# Designing a minibinder against a Clostridium DUF2383 protein

The site on this DUF2383 domain-containing protein from Clostridium mixes exposed hydrophobic side chains with small residues and charged ones. A binder has to cover the greasy surface without stranding polar groups away from water. All structures and binding effects described here come from computation, with no experimental test.

Target sequence: MNSENIKNLNFLLESEYIAIDSFESLINHANDINIKTKLQNIQRTHKQHTLQISTKIQDLGGRPSGSIGIQGVVAETISNIKHLGTTDNISYLKEALQGEFMAIKTINELITNNSAFSNSTILNNIIKDHQNNIDSLNNIINTSK

Starting 64-residue minibinder: PIFKWFGPLLLLVLKHKRENGASKEELVKYAKESIDEFTKDMSDEIKEAGKELLEQLKEEIKKM

Predicted structure:
């Protein structure tokens, strides 16, 4: 039971590291200081999730997954899809928005499939943070041209 | 590069579902449905890139 819970939490931890790397790229390309600050705030939320999930894994007697190797391997496999002339920041922000929706979907599926998580305060707070991130991204998209 | 977050996240989810007993056919269906939902309100260019992502994910699923 603890080993399965640790495995599922490490899965969520790894998903948060992917998000952090994606926001690093968005932040690096942001021109507007107000937009950059909002993107940094969203990335900080994902960083806070990694700390929360890692602590929970340690409390269960597990070892939290490392961050840097997972992004490199997965990114090489998938990111070879390229769009020549695709430089529209709005499109990248919309991708980030859909990533937040996918994150919520992923956590909800985990809760549905594992009764141990059905009353998890940490997972419910993480879902709420992802919803807040969606609201922030929509705000950025609506004010960007 | 497109799908910098969504692609890697979807692959991670597929691997997790495989470890939990999902069949390869179920994974292909899940990937297609996820990409279709993700791209439904996006440009035709991005929808075409979604088809390429699906083909790459099918190759990864074969390896599982």
């Amino acid at each position: 039971m603890n080993s399965e819970n640790i495995k599922n939490l490490n899965f969520l931890l790894e998903s948060e590291y992917i998000a952090i790397d994606s926001f690093e790229s968005l932040i690096n390309h942001a021109n507007d200081i107000n937009i950059k600050t909002k993107l940094q705030n969203i990335q900080r939320t994902h960083k806070q999730h990694t700390l929360q999930i890692s602590t929970k894994i340690q409390d269960l007697g597990g070892r939290p997954s490392g961050s840097i190797g997972i992004q490199g391997v997965v990114a090489e496999t998938i990111s070879n899809i390229k769009h020549l002339g695709t430089t529209d920041n709005i499109s990248y922000l919309k991708e980030a928005l859909q990533g937040e929706f996918m994150a919520i979907k992923t956590i909800n599926e985990l809760i549905t499939n594992n009764s141990a998580f059905s009353n998890s305060t940490i997972l419910n707070n993480i879902i709420k943070d992802h919803q807040n991130n969606i609201d922030s991204l929509n705000n950025i998209i609506n004010t960007s041209k | 590069p497109i799908f910098k977050w969504f692609g890697p996240l979807l692959l991670l989810v597929l691997k997790h579902k495989r470890e939990n007993g999902a069949s390869k056919e179920e994974l292909v269906k899940y990937a297609k449905e996820s990409i279709d939902e993700f791209t439904k309100d996006m440009s035709d260019e991005i929808k075409e890139a979604g088809k390429e992502l699906l083909e790459q994910l099918k190759e990864e699923i074969k390896k599982m």

Each trial mutates the baseline, the best design so far, which changes only where stated. Binder residues are identified by position, while names such as I81 always refer to the target.

## The binder's third helix and preceding loop

Trial 1 changes A to R at position 49 in helix 3, where alanine grazes I81 and H83. The ranking is essentially unchanged. Arginine only brushes I81, K82 and L84, suggesting that this peripheral position accommodates a long side chain without benefit.

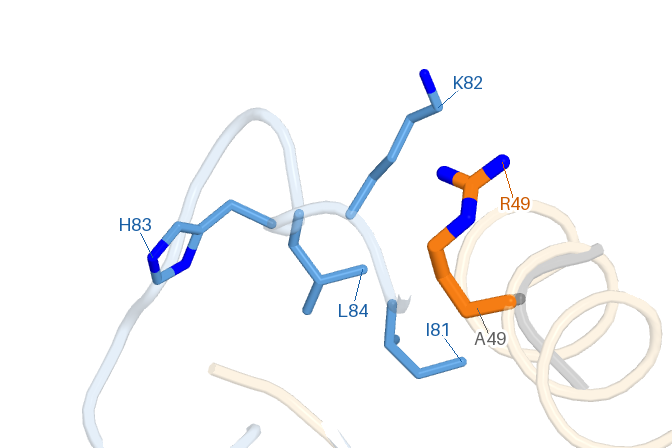
A to R at position 49 near target I81, K82 and L84, with the old side chain gray, the new one orange and target residues blue. Throughout, dashed lines are the polar contacts of just the one model drawn; the text goes by what most predictions agree on, which may be fewer bonds.

Trial 2 substitutes M to N at position 42, a loop residue resting against K94. The predicted effect is neutral. Asparagine gives up that packing and skims Q98, while position 34 gains a hydrogen bond to K105. The methionine contact appears dispensable or readily offset.

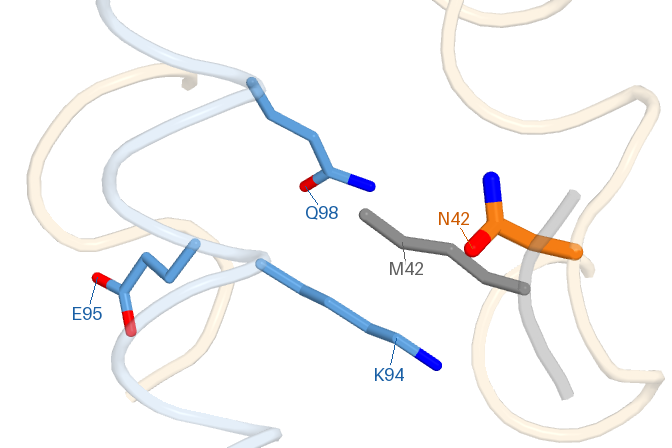
M to N at position 42 beside target K94, E95 and Q98.

## The first helix and its flanks

Trial 3 combines P to Q at position 8, L to F at position 10 and E to P at position 60. The proline lies against I18, V74 and I78, the leucine against M102, and the glutamate against T77. This design ranks far lower. Glutamine retains only I18, while the other two keep their partners. Lost hydrophobic coverage, a bulky ring or proline straining helix 3 could each contribute.

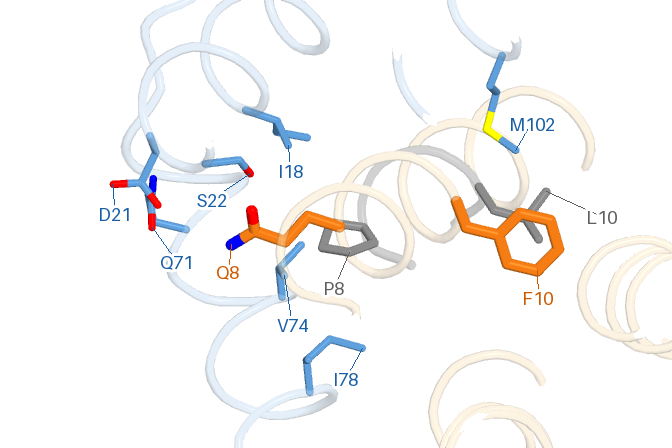
P to Q at position 8 and L to F at position 10, with target I18, V74, I78 and M102.

Trial 4 makes three mutations in helix 1: G to E at position 7, L to M at position 11 and V to P at position 13. Glycine grazes I78, leucine covers T77 and I78, and valine meets F11 and M102. The predicted effect is strongly negative, and the binder shifts. Glutamate finds no stable partner, methionine moves to F11, and proline just reaches T106 and E109. Proline, lacking a backbone NH, may distort the helix, although its effect is not isolated.

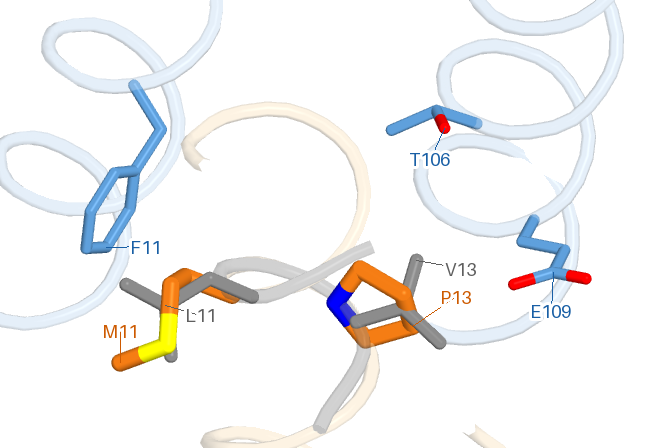
L to M at position 11 and V to P at position 13 near target F11, T106 and E109, with the old binder overlaid on the new pose.

Trial 5 introduces K to A at position 17, F to Y at position 38 and M to W at position 42. Lysine forms a salt bridge with E109, phenylalanine contacts E95 and Q98, and methionine meets K94. The variant ranks much lower. Alanine loses the salt bridge, tyrosine keeps only Q98, and tryptophan stays on K94. The missing charge pair is one plausible cause, and added bulk is another.

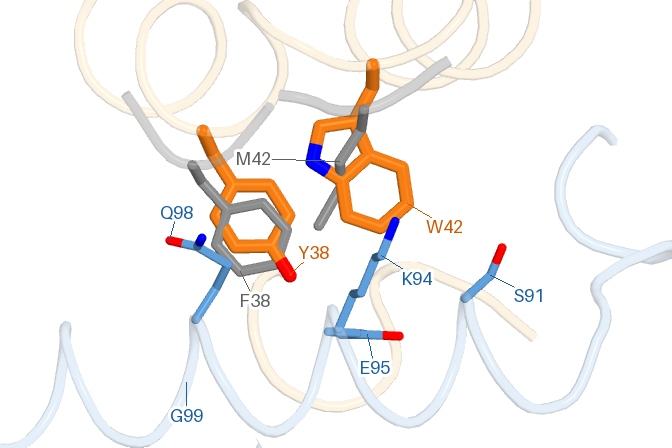
F to Y at position 38 and M to W at position 42 beside target K94, E95 and Q98.

## The N-terminal loop and surrounding helices

Trial 6 changes W to Y at position 5. Tryptophan occupies a pocket lined by I18, A19, S22, F23, H46, A96, G99 and E100. The predicted effect is positive, and this becomes the baseline. Tyrosine holds A19, S22, F23, G99 and E100, and backbone hydrogen bonds to E95 appear at positions 5 and 6. The smaller ring may let the loop settle closer to the target.

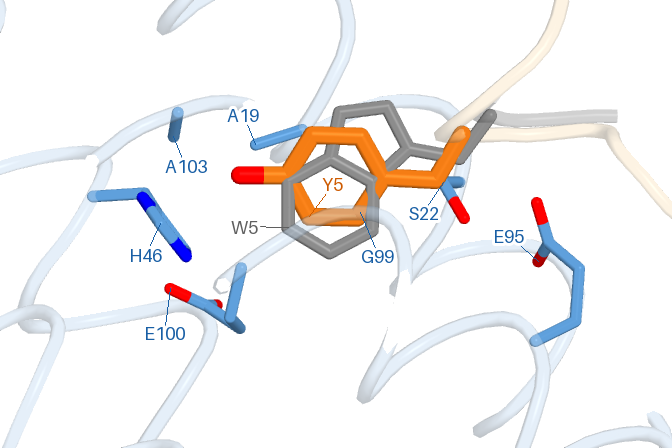
W to Y at position 5 among target A19, S22, H46, E95, G99 and E100.

Trial 7 applies E to A at position 19, S to N at position 34 and Q to E at position 56. In this baseline, glutamate grazes K7, serine hydrogen-bonds to K105, and glutamine rests on N80. The design ranks higher, so all three mutations carry forward. Alanine stays marginal, asparagine keeps the K105 bond and adds M102 packing, and the new glutamate meets I81. Position 7 also gains a backbone hydrogen bond to E95. Better seating may explain the gain, but no single mutation can be credited.

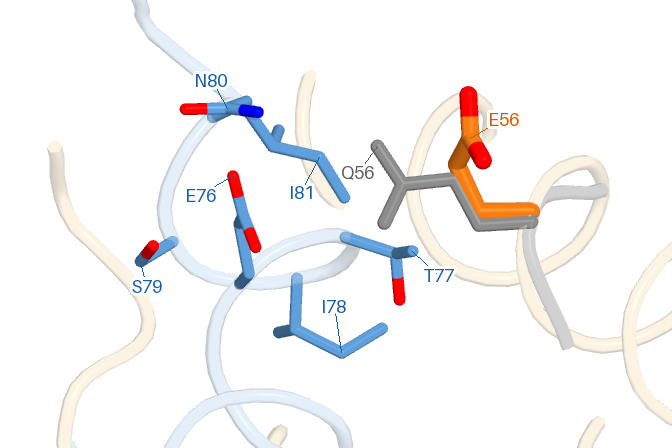
Q to E at position 56 beside target N80 and I81.

Trial 8 tests L to Y at position 10, where leucine sits against M102. The ranking falls sharply. Tyrosine still contacts M102, but the N-terminal loop loses packing on S91 and E95, plus the E95 hydrogen bond from position 4. The ring may be too bulky here, consistent with the phenylalanine in trial 3.

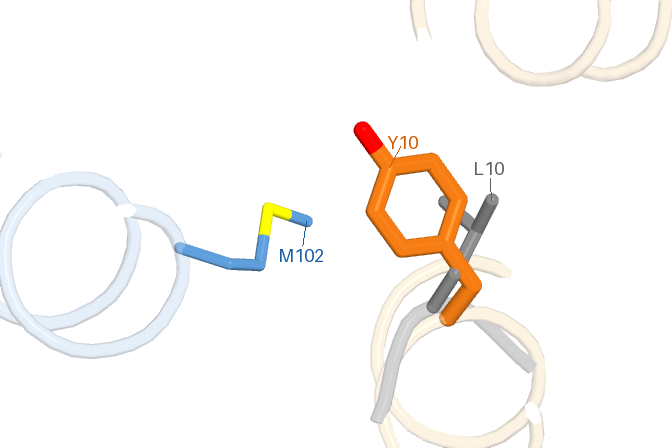
L to Y at position 10 against target M102.

Trial 9 makes Y to F at position 5, removing the hydroxyl from the ring held by A19, S22, F23, A96, G99 and E100. The predicted effect is negative. Phenylalanine keeps the same partners, although hydrogen bonds from position 7 to E95 and position 34 to K105 disappear. The hydroxyl may suit this partly polar pocket, but the contacts show no specific role for it.

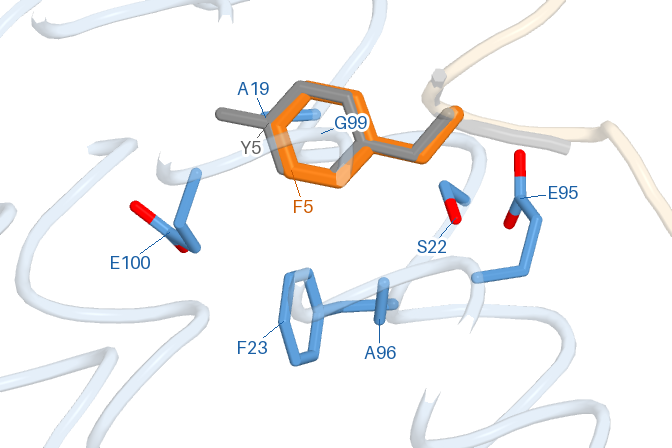
Y to F at position 5 among target A19, S22, F23, G99 and E100.

Trial 10 combines Y to D at position 5, L to V at position 10 and L to M at position 12. These residues respectively fill the pocket, touch M102, and cover F11, E14, S15 and I18. The variant ranks far lower, and its placement is too uncertain to assign contacts. A short, acidic side chain in the pocket near E100 is a likely liability, though the other mutations may contribute.

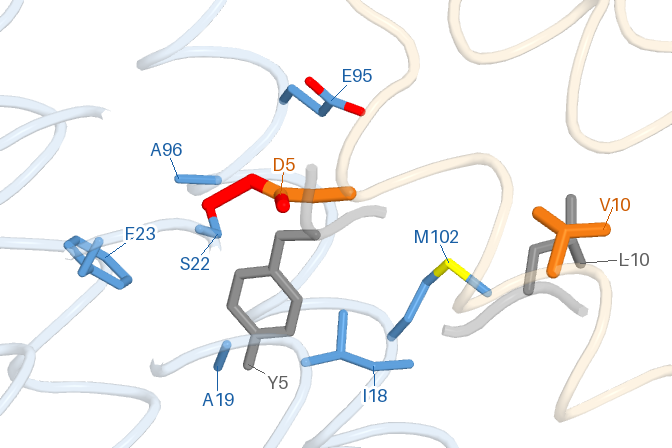
Y to D at position 5 and L to V at position 10, with target A19, F23, E95 and M102.

Trial 11 introduces G to S at position 7, V to E at position 13 and H to V at position 16. Glycine's backbone bonds to E95, valine touches F11, and histidine contacts F11 while hydrogen-bonding to N8. The predicted effect is again strongly negative. Serine merely grazes I78, glutamate meets M102 close to the like-charged E109, and the new valine packs against E109. Charge repulsion and lost hydrogen bonds probably both matter.

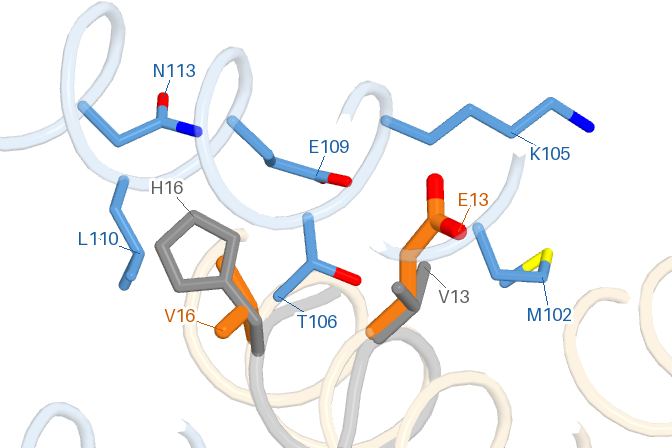
V to E at position 13 and H to V at position 16 near target M102 and E109, with the old binder overlaid on the new pose.

Trial 12 makes F to Y at position 3, I to V at position 46 and L to R at position 53. Phenylalanine contacts I78, I81 and E95, isoleucine meets S91, and leucine rests on I81. The result ranks lower. Tyrosine gains a hydrogen bond to S91 but leaves I78, while valine and arginine only skim T86 and T77, respectively. The new bond apparently fails to offset the lost packing.

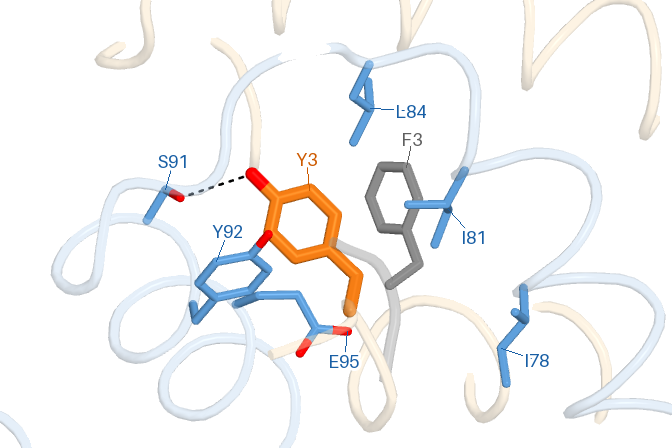
F to Y at position 3 among target I78, I81, S91 and E95.

Trial 13 changes I to A at position 2, F to L at position 6 and A to S at position 19. Isoleucine lies against S91 and Y92, phenylalanine spans E95, Q98 and M102, and alanine grazes K7. The predicted effect is negative. Position 2 keeps only glancing contacts and leucine loses Q98, although serine hydrogen-bonds to K7. Reduced coverage likely outweighs that peripheral bond.

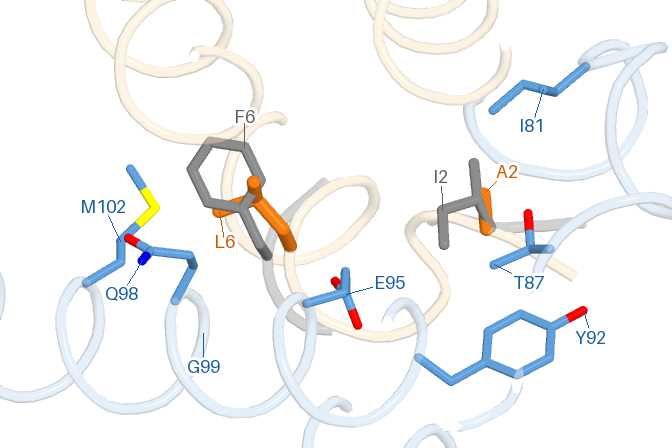
I to A at position 2 and F to L at position 6 near target Y92, E95, Q98 and M102.

Trial 14 reverses a charge with K to E at position 4, where lysine touches S22 and its backbone bonds to E95. The design ranks below the baseline. Glutamate keeps that bond and adds one to S25, but positions 3 and 7 lose their E95 contacts. Nearby acidic D21 and E95 may disfavor another negative charge.

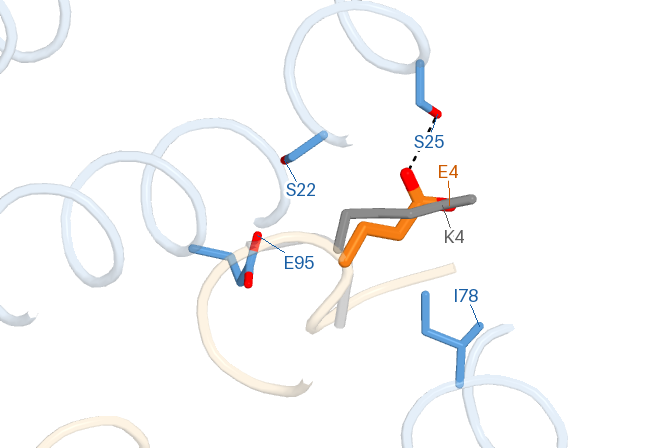
K to E at position 4 beside target S22, S25 and E95.

## The helical contact faces

Trial 15 applies L to A at position 12, E to T at position 37 and E to F at position 48. Leucine covers F11, E14, S15 and I18, position 37 grazes Q98, and position 48 has no stable partner. This combination ranks lower. Alanine barely reaches F11, E14 and I18, and neither threonine nor phenylalanine engages the target steadily. Lost leucine packing is the simplest explanation, though it is not tested alone.

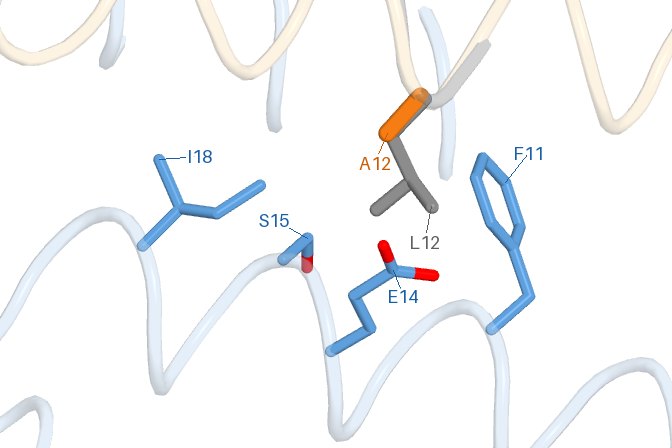
L to A at position 12 facing target F11, E14, S15 and I18.

Trial 16 combines L to M at position 9, N to H at position 34 and E to P at position 45. Leucine contacts S15, M102 and A103, asparagine touches M102 and bonds to K105, and glutamate skims L84 and T86. The predicted effect is negative. Methionine adds T106, histidine keeps the K105 bond but loses M102, and proline grazes H83. Position 7's bond to E95 also disappears, but the contacts do not single out a cause.

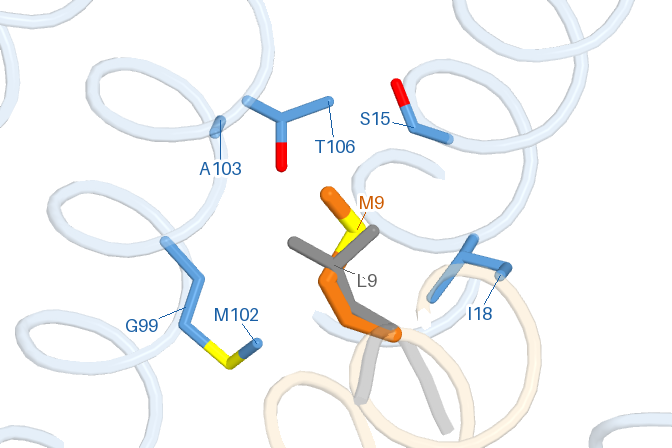
L to M at position 9 among target S15, M102, A103 and T106.

## The resulting design

The best design comes from trial 7 and carries W to Y at position 5, E to A at position 19, S to N at position 34 and Q to E at position 56. It ranks far higher than the start, with a confidently predicted interface.

Final sequence: PIFKYFGPLLLLVLKHKRANGASKEELVKYAKENIDEFTKDMSDEIKEAGKELLEELKEEIKKM

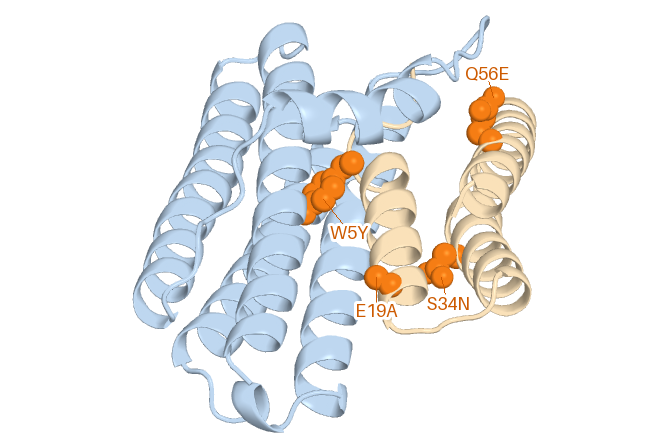
The final complex, with the target pale blue, the binder pale orange and side chains that differ from the start as orange spheres.

## What the target favors

The predictions favor tyrosine over tryptophan or phenylalanine at position 5, in the pocket between A19, F23 and G99, with the backbone of positions 4 to 7 hydrogen-bonded to E95. They also prefer leucine to tyrosine at position 10, against M102, and lysine to glutamate at position 4.

Evidence from combined mutations is less certain. It supports substantial hydrophobic side chains at positions 2, 3, 6, 9, 12 and 53, and compact nonpolar ones at 8 and 13. Around this core, the favored polar pairings are histidine at 16 with N8, lysine at 17 with E109, and asparagine at 34 with K105. Positions 42 and 49 tolerate the polar replacements tested singly.

The predictions argue against new prolines within helices, acidic side chains near E100 or E109, and trading hydrophobic coverage for an isolated hydrogen bond.